# Substitutions in a nanobody against a short-chain dehydrogenase

The target is a short-chain dehydrogenase from Actinomycetes. Its binding site combines several loops with neighbouring helices, and the binder is a 117-residue nanobody.

Target sequence: MELEGARVLVAGATGVLGGELAGAFARAGCRVALTGRDEGRLRELAESLGGVPAGAVGAVDAEALRRAVDAAAEGLGGLDVVVVAWGVVAFGPAAEADDAVTEELFAVNTLAPMSLVRAALPHLADGGAVVLLSAIVADAPTLQMAEYSASKAALSAWAGVLRRELRPRSITVLDVKPPHMDTGLVDRALAGDPPRLPRGHDRSEVVEAVLEGIREGGREIVLDAGTKRLVRR

Starting nanobody: DVQLVESGGGVVQPGGSLRLSCVASGYSVSSFSIGWYRQAPGKEREKVAHIFRTGGTDYADSAKGRFTISRDESKNTVYLQMNSLRPEDTAAYYCRAIDAFDDALYWGQGTLVTVSS

This is the structural model for those sequences.
Amino acid sequence: MELEGARVLVAGATGVLGGELAGAFARAGCRVALTGRDEGRLRELAESLGGVPAGAVGAVDAEALRRAVDAAAEGLGGLDVVVVAWGVVAFGPAAEADDAVTEELFAVNTLAPMSLVRAALPHLADGGAVVLLSAIVADAPTLQMAEYSASKAALSAWAGVLRRELRPRSITVLDVKPPHMDTGLVDRALAGDPPRLPRGHDRSEVVEAVLEGIREGGREIVLDAGTKRLVRR
Amino acid sequence: DVQLVESGGGVVQPGGSLRLSCVASGYSVSSFSIGWYRQAPGKEREKVAHIFRTGGTDYADSAKGRFTISRDESKNTVYLQMNSLRPEDTAAYYCRAIDAFDDALYWGQGTLVTVSS
Repeated sequence: MELEGARVLVAGATGVLGGELAGAFARAGCRVALTGRDEGRLRELAESLGGVPAGAVGAVDAEALRRAVDAAAEGLGGLDVVVVAWGVVAFGPAAEADDAVTEELFAVNTLAPMSLVRAALPHLADGGAVVLLSAIVADAPTLQMAEYSASKAALSAWAGVLRRELRPRSITVLDVKPPHMDTGLVDRALAGDPPRLPRGHDRSEVVEAVLEGIREGGREIVLDAGTKRLVRR
Repeated sequence: DVQLVESGGGVVQPGGSLRLSCVASGYSVSSFSIGWYRQAPGKEREKVAHIFRTGGTDYADSAKGRFTISRDESKNTVYLQMNSLRPEDTAAYYCRAIDAFDDALYWGQGTLVTVSS
């Protein structure tokens, strides 16, 4: 898909990766709309991108997400790309997990992205794209991250089925599975302490891979274990 | 802009009770995962209790059975009811909010709790 003039909604735009994606889309000539929950941070980001449309979401229930998506799509005159760029993590042994932590992880990482995408689909043009941020742990579940790994694996499984359903509309469903990045995610852990982590992967490589994945199509962006580089497949 | 302001700290005898309040502005308390942390002199900050957006709660072992976290959406406030206070509960108590949808972390300025005879 050609990015110049594409109508892009970035949800989770005030986050580190979401903001960098929004900036990259704007530099590629996209018409960007932003949504998130912090009105002040959204306004600052929107101004930095030349005054793009931004709409705060006060709640994250399905109706609130739908209204935010509808408003963004109306402001853009439809959608070509929707990006979901939020997430949360928790740590600890699976056998000791608190049910309240597990419920919150799935609400944020799995259910809310599903609801946002469902709200976006009526506005999404044929030949468009859906971009979901899962994680490397969706394919490689990791000790001390059982609930987090499970929540991301669930999103990836859902994305896989959605991709097949949307194939007749030529819509790309891109499942982005990055390794650890320095985004502050671990500082916002719902529970537990992170294991020792290496220096984060280069976020610019992730951003570039997403834009290329939209341009050229693909199912997933994953870390190649041998080269330590992101590949599209 | 999100701000968190704690209040309700003070000096109390062992076995006493206090209720801490965390008033949020700029955002609804039902839209955050909000918790109480504490830091005793010379120690690291540690979780005490947490209430998630879904209403579920989580407590540190040291707080279970003695402390109760709750929220009142009409006052945009999260409470920590602390009962059966012990000298080891002496600390600065901080409100912490996480907004995973904005990749945001907010801290209050803290309120001091002293448990002594």

The nanobody's CDR3 loop lies among target Thr14, Arg37, Asp38, Trp86 and Arg188. CDR1 also reaches Arg37, while CDR2 faces the target helix carrying Ala100 and Glu104. Numbering is sequential along each chain, with no antibody scheme. All structures and binding effects here are computed rather than measured, so they may be mistaken.

## Variant 1: A100L+F101N

Between the starting design and the A100L+F101N variant, the better predicted binder is the start. In CDR3, Ala100 rests against target Val88 and Val108, and Phe101 against target Arg37, Val60, Trp86, Val108 and Ala112. The variant cannot be placed reliably. Asparagine may suit that largely nonpolar patch poorly, or leucine may crowd it.

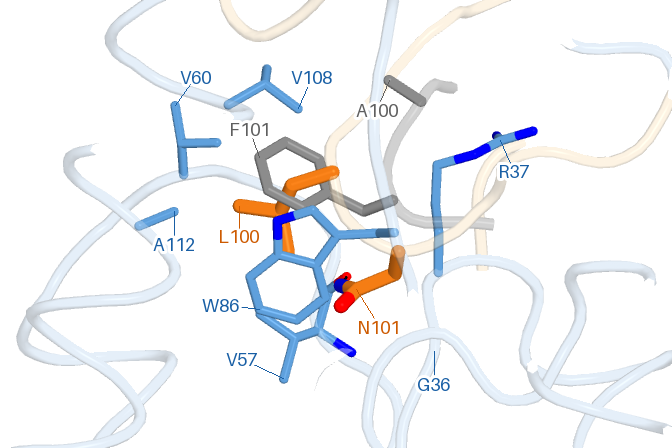
A100L+F101N near target Val60, Trp86 and Val108, with old side chains gray, new ones orange and target residues blue. Dashes in these pictures mark polar contacts in a single prediction; some don't hold up in repeat predictions, and the text doesn't count them.

## Variant 2: S31D+A104R

Predicted binding after S31D+A104R is stronger. In CDR1, Asp31 keeps serine's backbone hydrogen bond to target Arg37 and trades a bond to target Gly58 for packing against Ala59. In CDR3, Ala104 hardly reaches the target, whereas Arg104 forms a salt bridge with target Asp38 and lies against Arg41 despite their like charges. The bridge plausibly helps, though neither substitution is tested alone. Both carry forward.

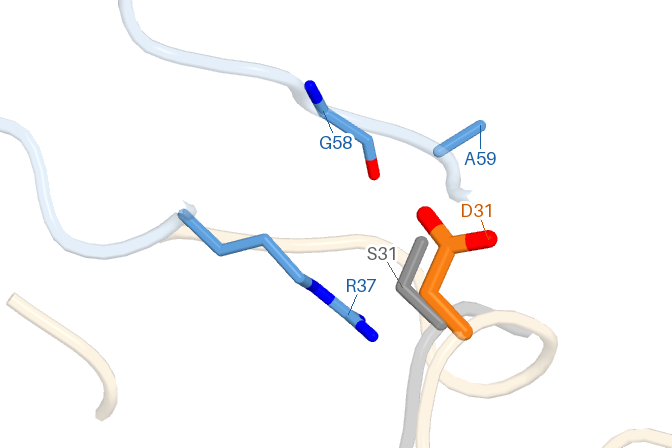
S31D beside target Arg37, Gly58 and Ala59.

## Variant 3: R96P+D102L

R96P+D102L makes modelled binding much weaker. In the running best, CDR3 Arg96 hydrogen-bonds to the backbone of target Ala189, and binder Asp102 bonds to target Thr14 and the backbone of Arg37 and Asp38. No dependable structure emerges, but neither new side chain could make those bonds.

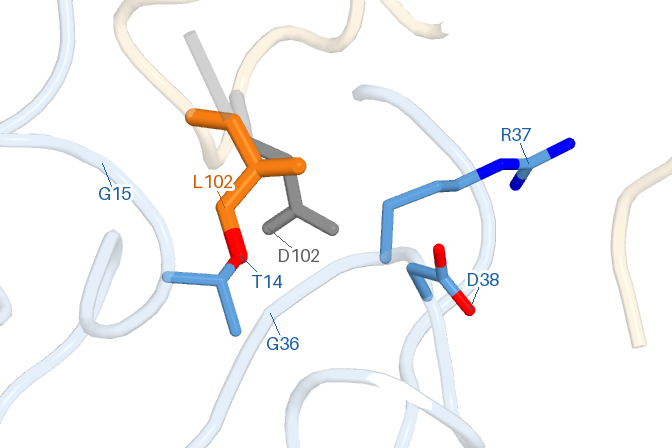
D102L beside target Thr14, Arg37 and Asp38.

## Variant 4: D102P+L105P

D102P+L105P is predicted to weaken binding greatly, leaving the nanobody's placement uncertain. It removes the Asp102 carboxylate and the CDR3 leucine that leans on target Asp187 and Arg188. Two prolines, which restrict the backbone, may also distort the loop.

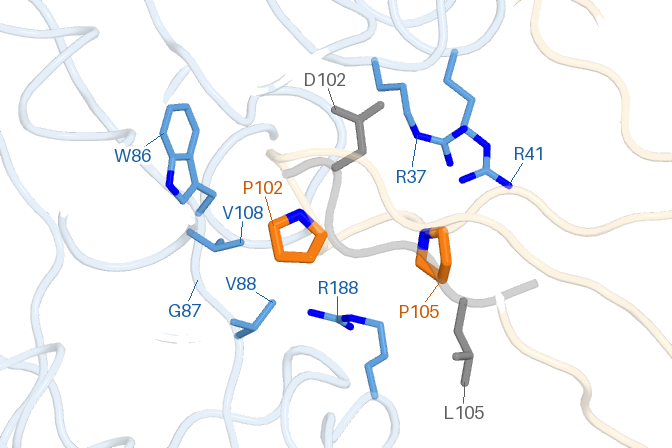
D102P+L105P with target Arg37, Trp86 and Arg188.

## Variant 5: Y27L+F101V+R104A

The running best is expected to bind far better than the Y27L+F101V+R104A variant. CDR1 Tyr27 hydrogen-bonds to the target backbone from Arg37 to Glu39, which a leucine side chain cannot do. In CDR3, valine offers the target's Trp86 patch less surface, and alanine cannot bridge to target Asp38. Without a trustworthy pose, any of these could be responsible.

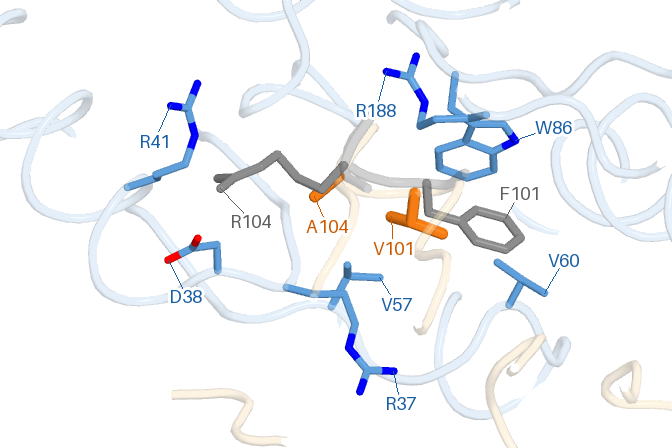
F101V+R104A with target Asp38, Arg41 and Trp86.

## Variant 6: S33T+F52S+I98L

Computed binding after S33T+F52S+I98L is much weaker, with no settled pose. CDR1 Ser33 bonds to target Glu104, CDR3 Ile98 touches target Arg188, and CDR2 Phe52 covers target Ala100, Val101, Glu104 and Leu190. Losing the ring is the largest chemical change, although the subtler two may contribute.

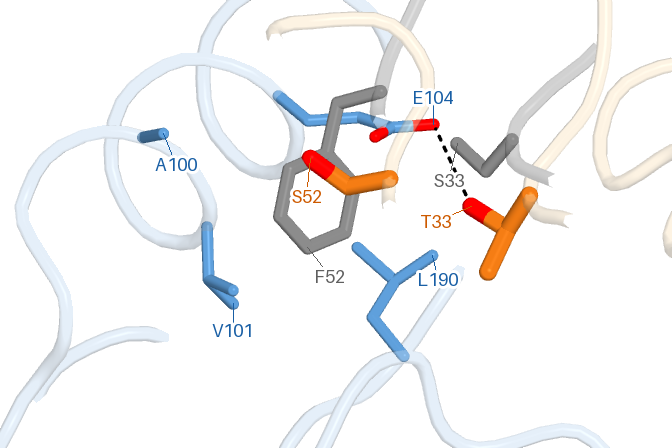
S33T+F52S near target Val101, Glu104 and Leu190.

## Variant 7: F32D+D103L

F32D+D103L makes predicted binding far weaker. CDR1 Phe32 lies against target Arg37, while CDR3 Asp103 touches target Gly15 and forms a salt bridge with Arg188. The new contacts are uncertain, but the variant presumably gives up both aromatic packing and a charge pair.

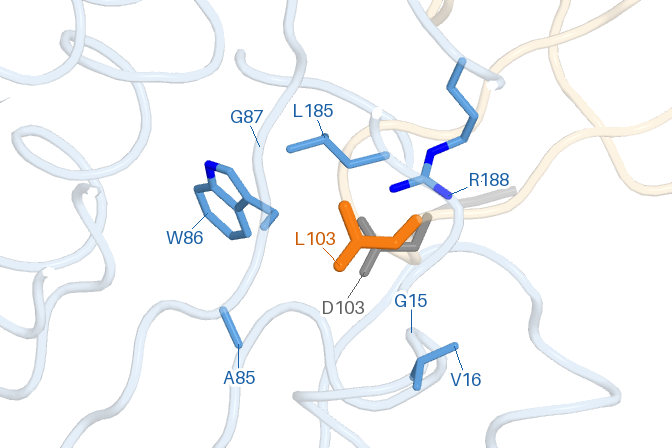
D103L among target Gly15, Trp86 and Arg188.

## Variant 8: D102L

D102L alone sharply weakens modelled binding, and no reliable complex results. Leucine is roughly aspartate's size, but its side chain cannot accept hydrogen bonds from target Thr14 or the Arg37 and Asp38 backbone. That polar network therefore looks important, and its loss could be enough to explain variant 3.

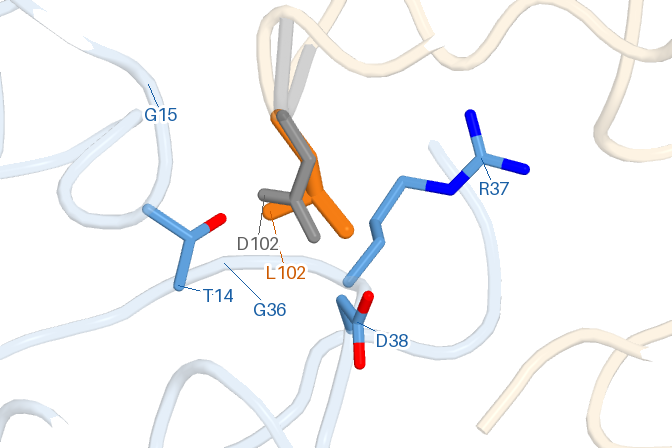
D102L against target Thr14, Gly36, Arg37 and Asp38.

## Variant 9: F101I+D102T

Of the running best and the F101I+D102T variant, predictions favor the running best by a wide margin. The variant has no convincing pose. Threonine is polar but shorter and uncharged, so it may not reproduce binder Asp102's bonds. Isoleucine may also fit poorly beside target Trp86.

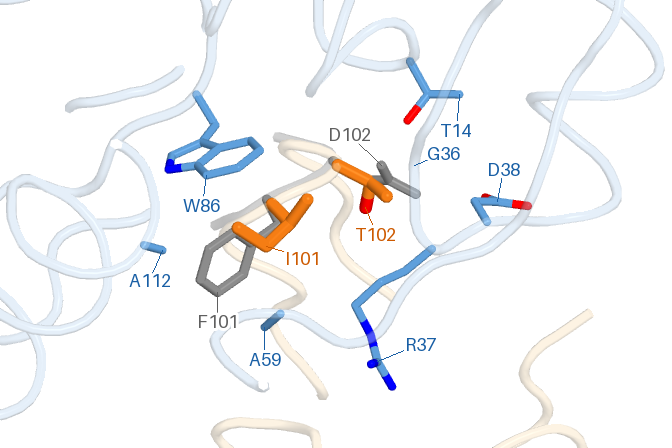
F101I+D102T near target Thr14, Arg37 and Trp86.

## Variant 10: R53T+G56L+L105Q

Binding after R53T+G56L+L105Q is predicted to be stronger. In CDR2, Thr53 replaces arginine's salt bridge to target Glu104 with side-chain and backbone hydrogen bonds. Binder Leu56 packs against target Ala100 and Glu103, where glycine offered almost nothing. In CDR3, Gln105 keeps leucine's contact with target Arg188 and adds a bond to the Asp187 backbone. The credit cannot be divided, and all three join the running best.

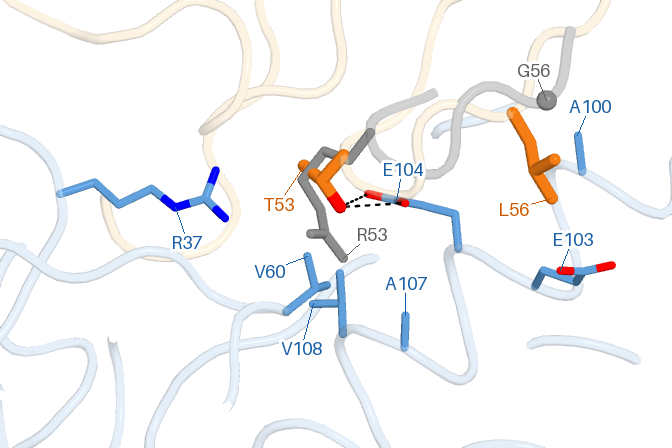
R53T+G56L along target Ala100, Glu103 and Glu104.

## Variant 11: T53M+D99W

T53M+D99W makes computed binding much weaker and the pose unreliable. Methionine lacks the hydroxyl that binder Thr53 offers target Glu104. Tryptophan replaces CDR3 Asp99, putting a bulky neutral ring where an acid adjoined target Arg37. Either change could be costly.

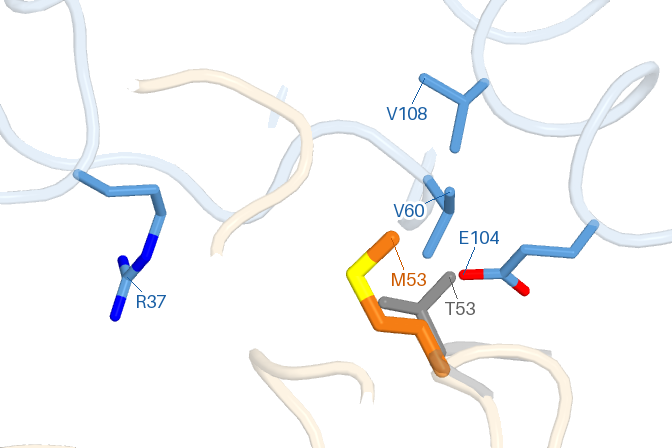
T53M near target Val60, Glu104 and Val108.

## Variant 12: F52N

F52N weakens predicted binding. Binder Asn52 gains hydrogen bonds to target Glu103 and the Ala100 backbone, but loses the ring's contacts with target Val101 and Leu190. Nonpolar coverage seems to be worth more here than extra polar bonds, which must compete with water.

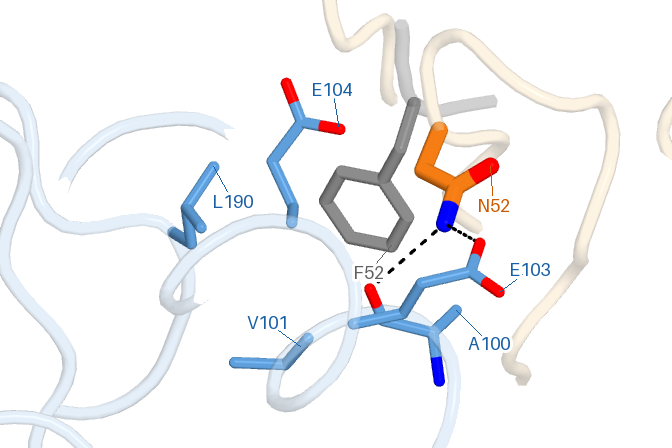
F52N with target Ala100, Val101, Glu103 and Leu190.

## Variant 13: S28P+F101L

Against the running best, the S28P+F101L variant is the better predicted binder. Binder Leu101 keeps phenylalanine's contacts with target Arg37 and Trp86, and touches Val60 instead of Val57. CDR1 position 28 has no lasting target contact before or after. Leucine may fit better, or proline may steady its loop; the contacts don't settle it. Both are kept.

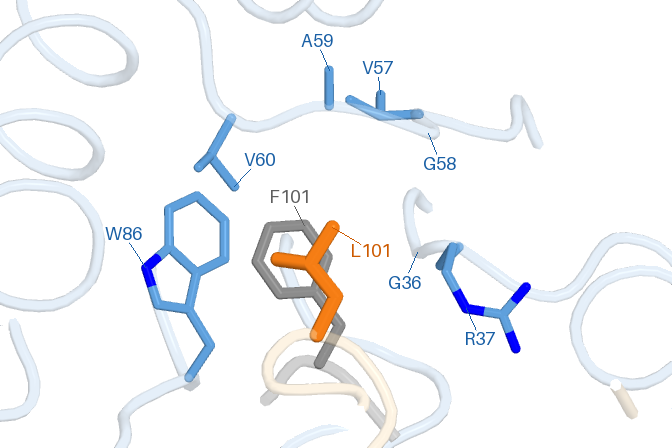
F101L among target Arg37, Val57, Val60 and Trp86.

## Variant 14: I98V+D99F

Modelled binding after I98V+D99F is far weaker, with no credible placement. In the running best, Ile98 touches target Leu190 and Asp99 forms a salt bridge with target Arg37. As in variant 11, an aromatic replaces that acid, which suggests the charge or small size matters, though shortening Ile98 could also hurt.

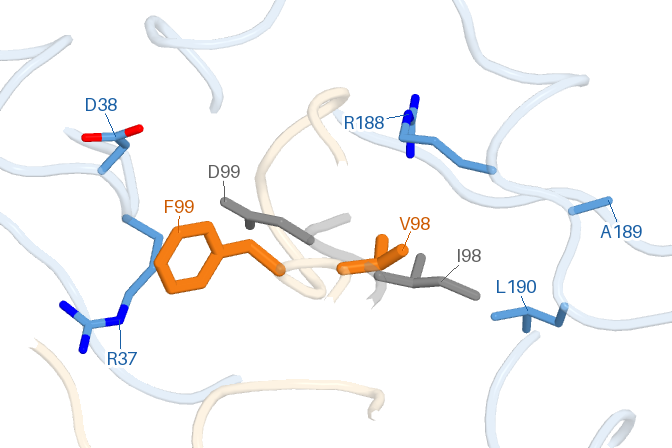
I98V+D99F near target Arg37 and Leu190.

## Variant 15: S33A

S33A makes predicted binding stronger and is kept. Binder Ser33 hydrogen-bonds to target Glu104, whereas alanine only grazes Glu104 and Leu190, so the contacts don't explain the gain. Possibly the hydroxyl costs more to strip of water than its bond returns.

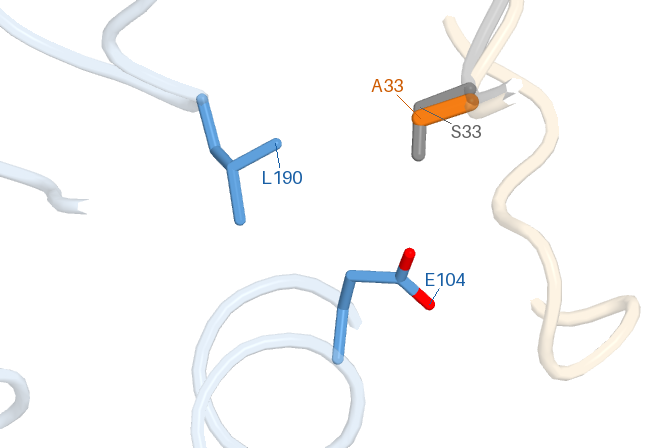
S33A beside target Glu104 and Leu190.

## Variant 16: F52H+D103N

F52H+D103N is expected to weaken binding. Binder His52 retains the helix contacts but loses target Leu190, as Asn52 does. Binder Asn103 bonds to the backbone of target Ala85 and Gly87 instead of Val16, and the salt bridge to target Arg188 becomes a hydrogen bond. Either the lost packing or the lost charge could explain the result.

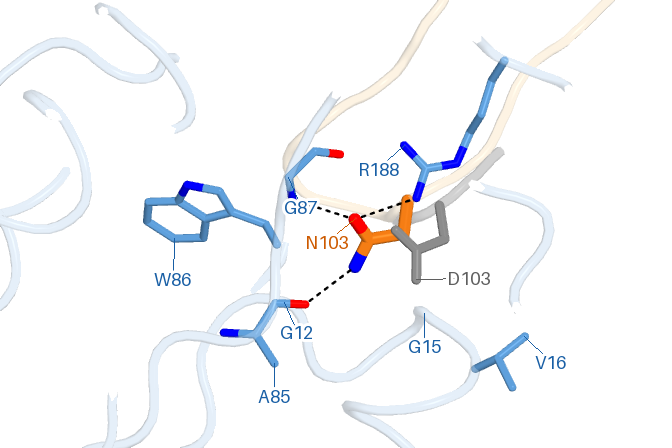
D103N among target Val16, Ala85, Gly87 and Arg188.

## The final design and what the target wants

The overall best is variant 15, carrying S28P+S31D+S33A+R53T+G56L+F101L+A104R+L105Q. It is predicted to bind far better than the start, with a confidently modelled interface.

Final sequence: DVQLVESGGGVVQPGGSLRLSCVASGYPVSDFAIGWYRQAPGKEREKVAHIFTTGLTDYADSAKGRFTISRDESKNTVYLQMNSLRPEDTAAYYCRAIDALDDRQYWGQGTLVTVSS

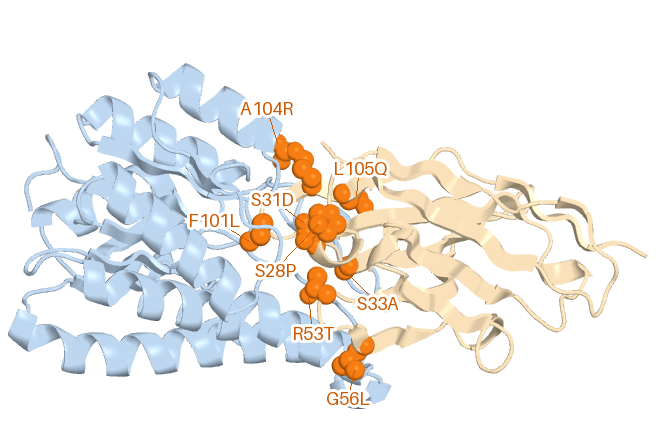
The final complex, with the target pale blue, the binder pale orange and side chains changed from the start as orange spheres.

The predictions favor three acids in CDR3: Asp102 for target Thr14 and the Arg37 and Asp38 backbone, Asp99 for target Arg37, and Asp103 for target Arg188. Only Asp102 is tested alone. They also favor nonpolar packing, with binder Phe52 spanning target Val101 and Leu190, binder Leu101 against target Val60 and Trp86, and the CDR1 aromatics Tyr27 and Phe32 beside target Arg37.

Around that core, alanine is preferred to serine at binder position 33. The binder's polar Thr53 and Gln105 and nonpolar Leu56 are supported as a group. Its Asp31 and Arg104 are supported as a pair, although the Arg104 salt bridge is absent from the final model.

The predictions argue against swapping the CDR3 acids for hydrophobic residues or making binder position 52 polar. Prolines at binder positions 96, 102 and 105 also fare poorly, though always alongside the loss of Asp102.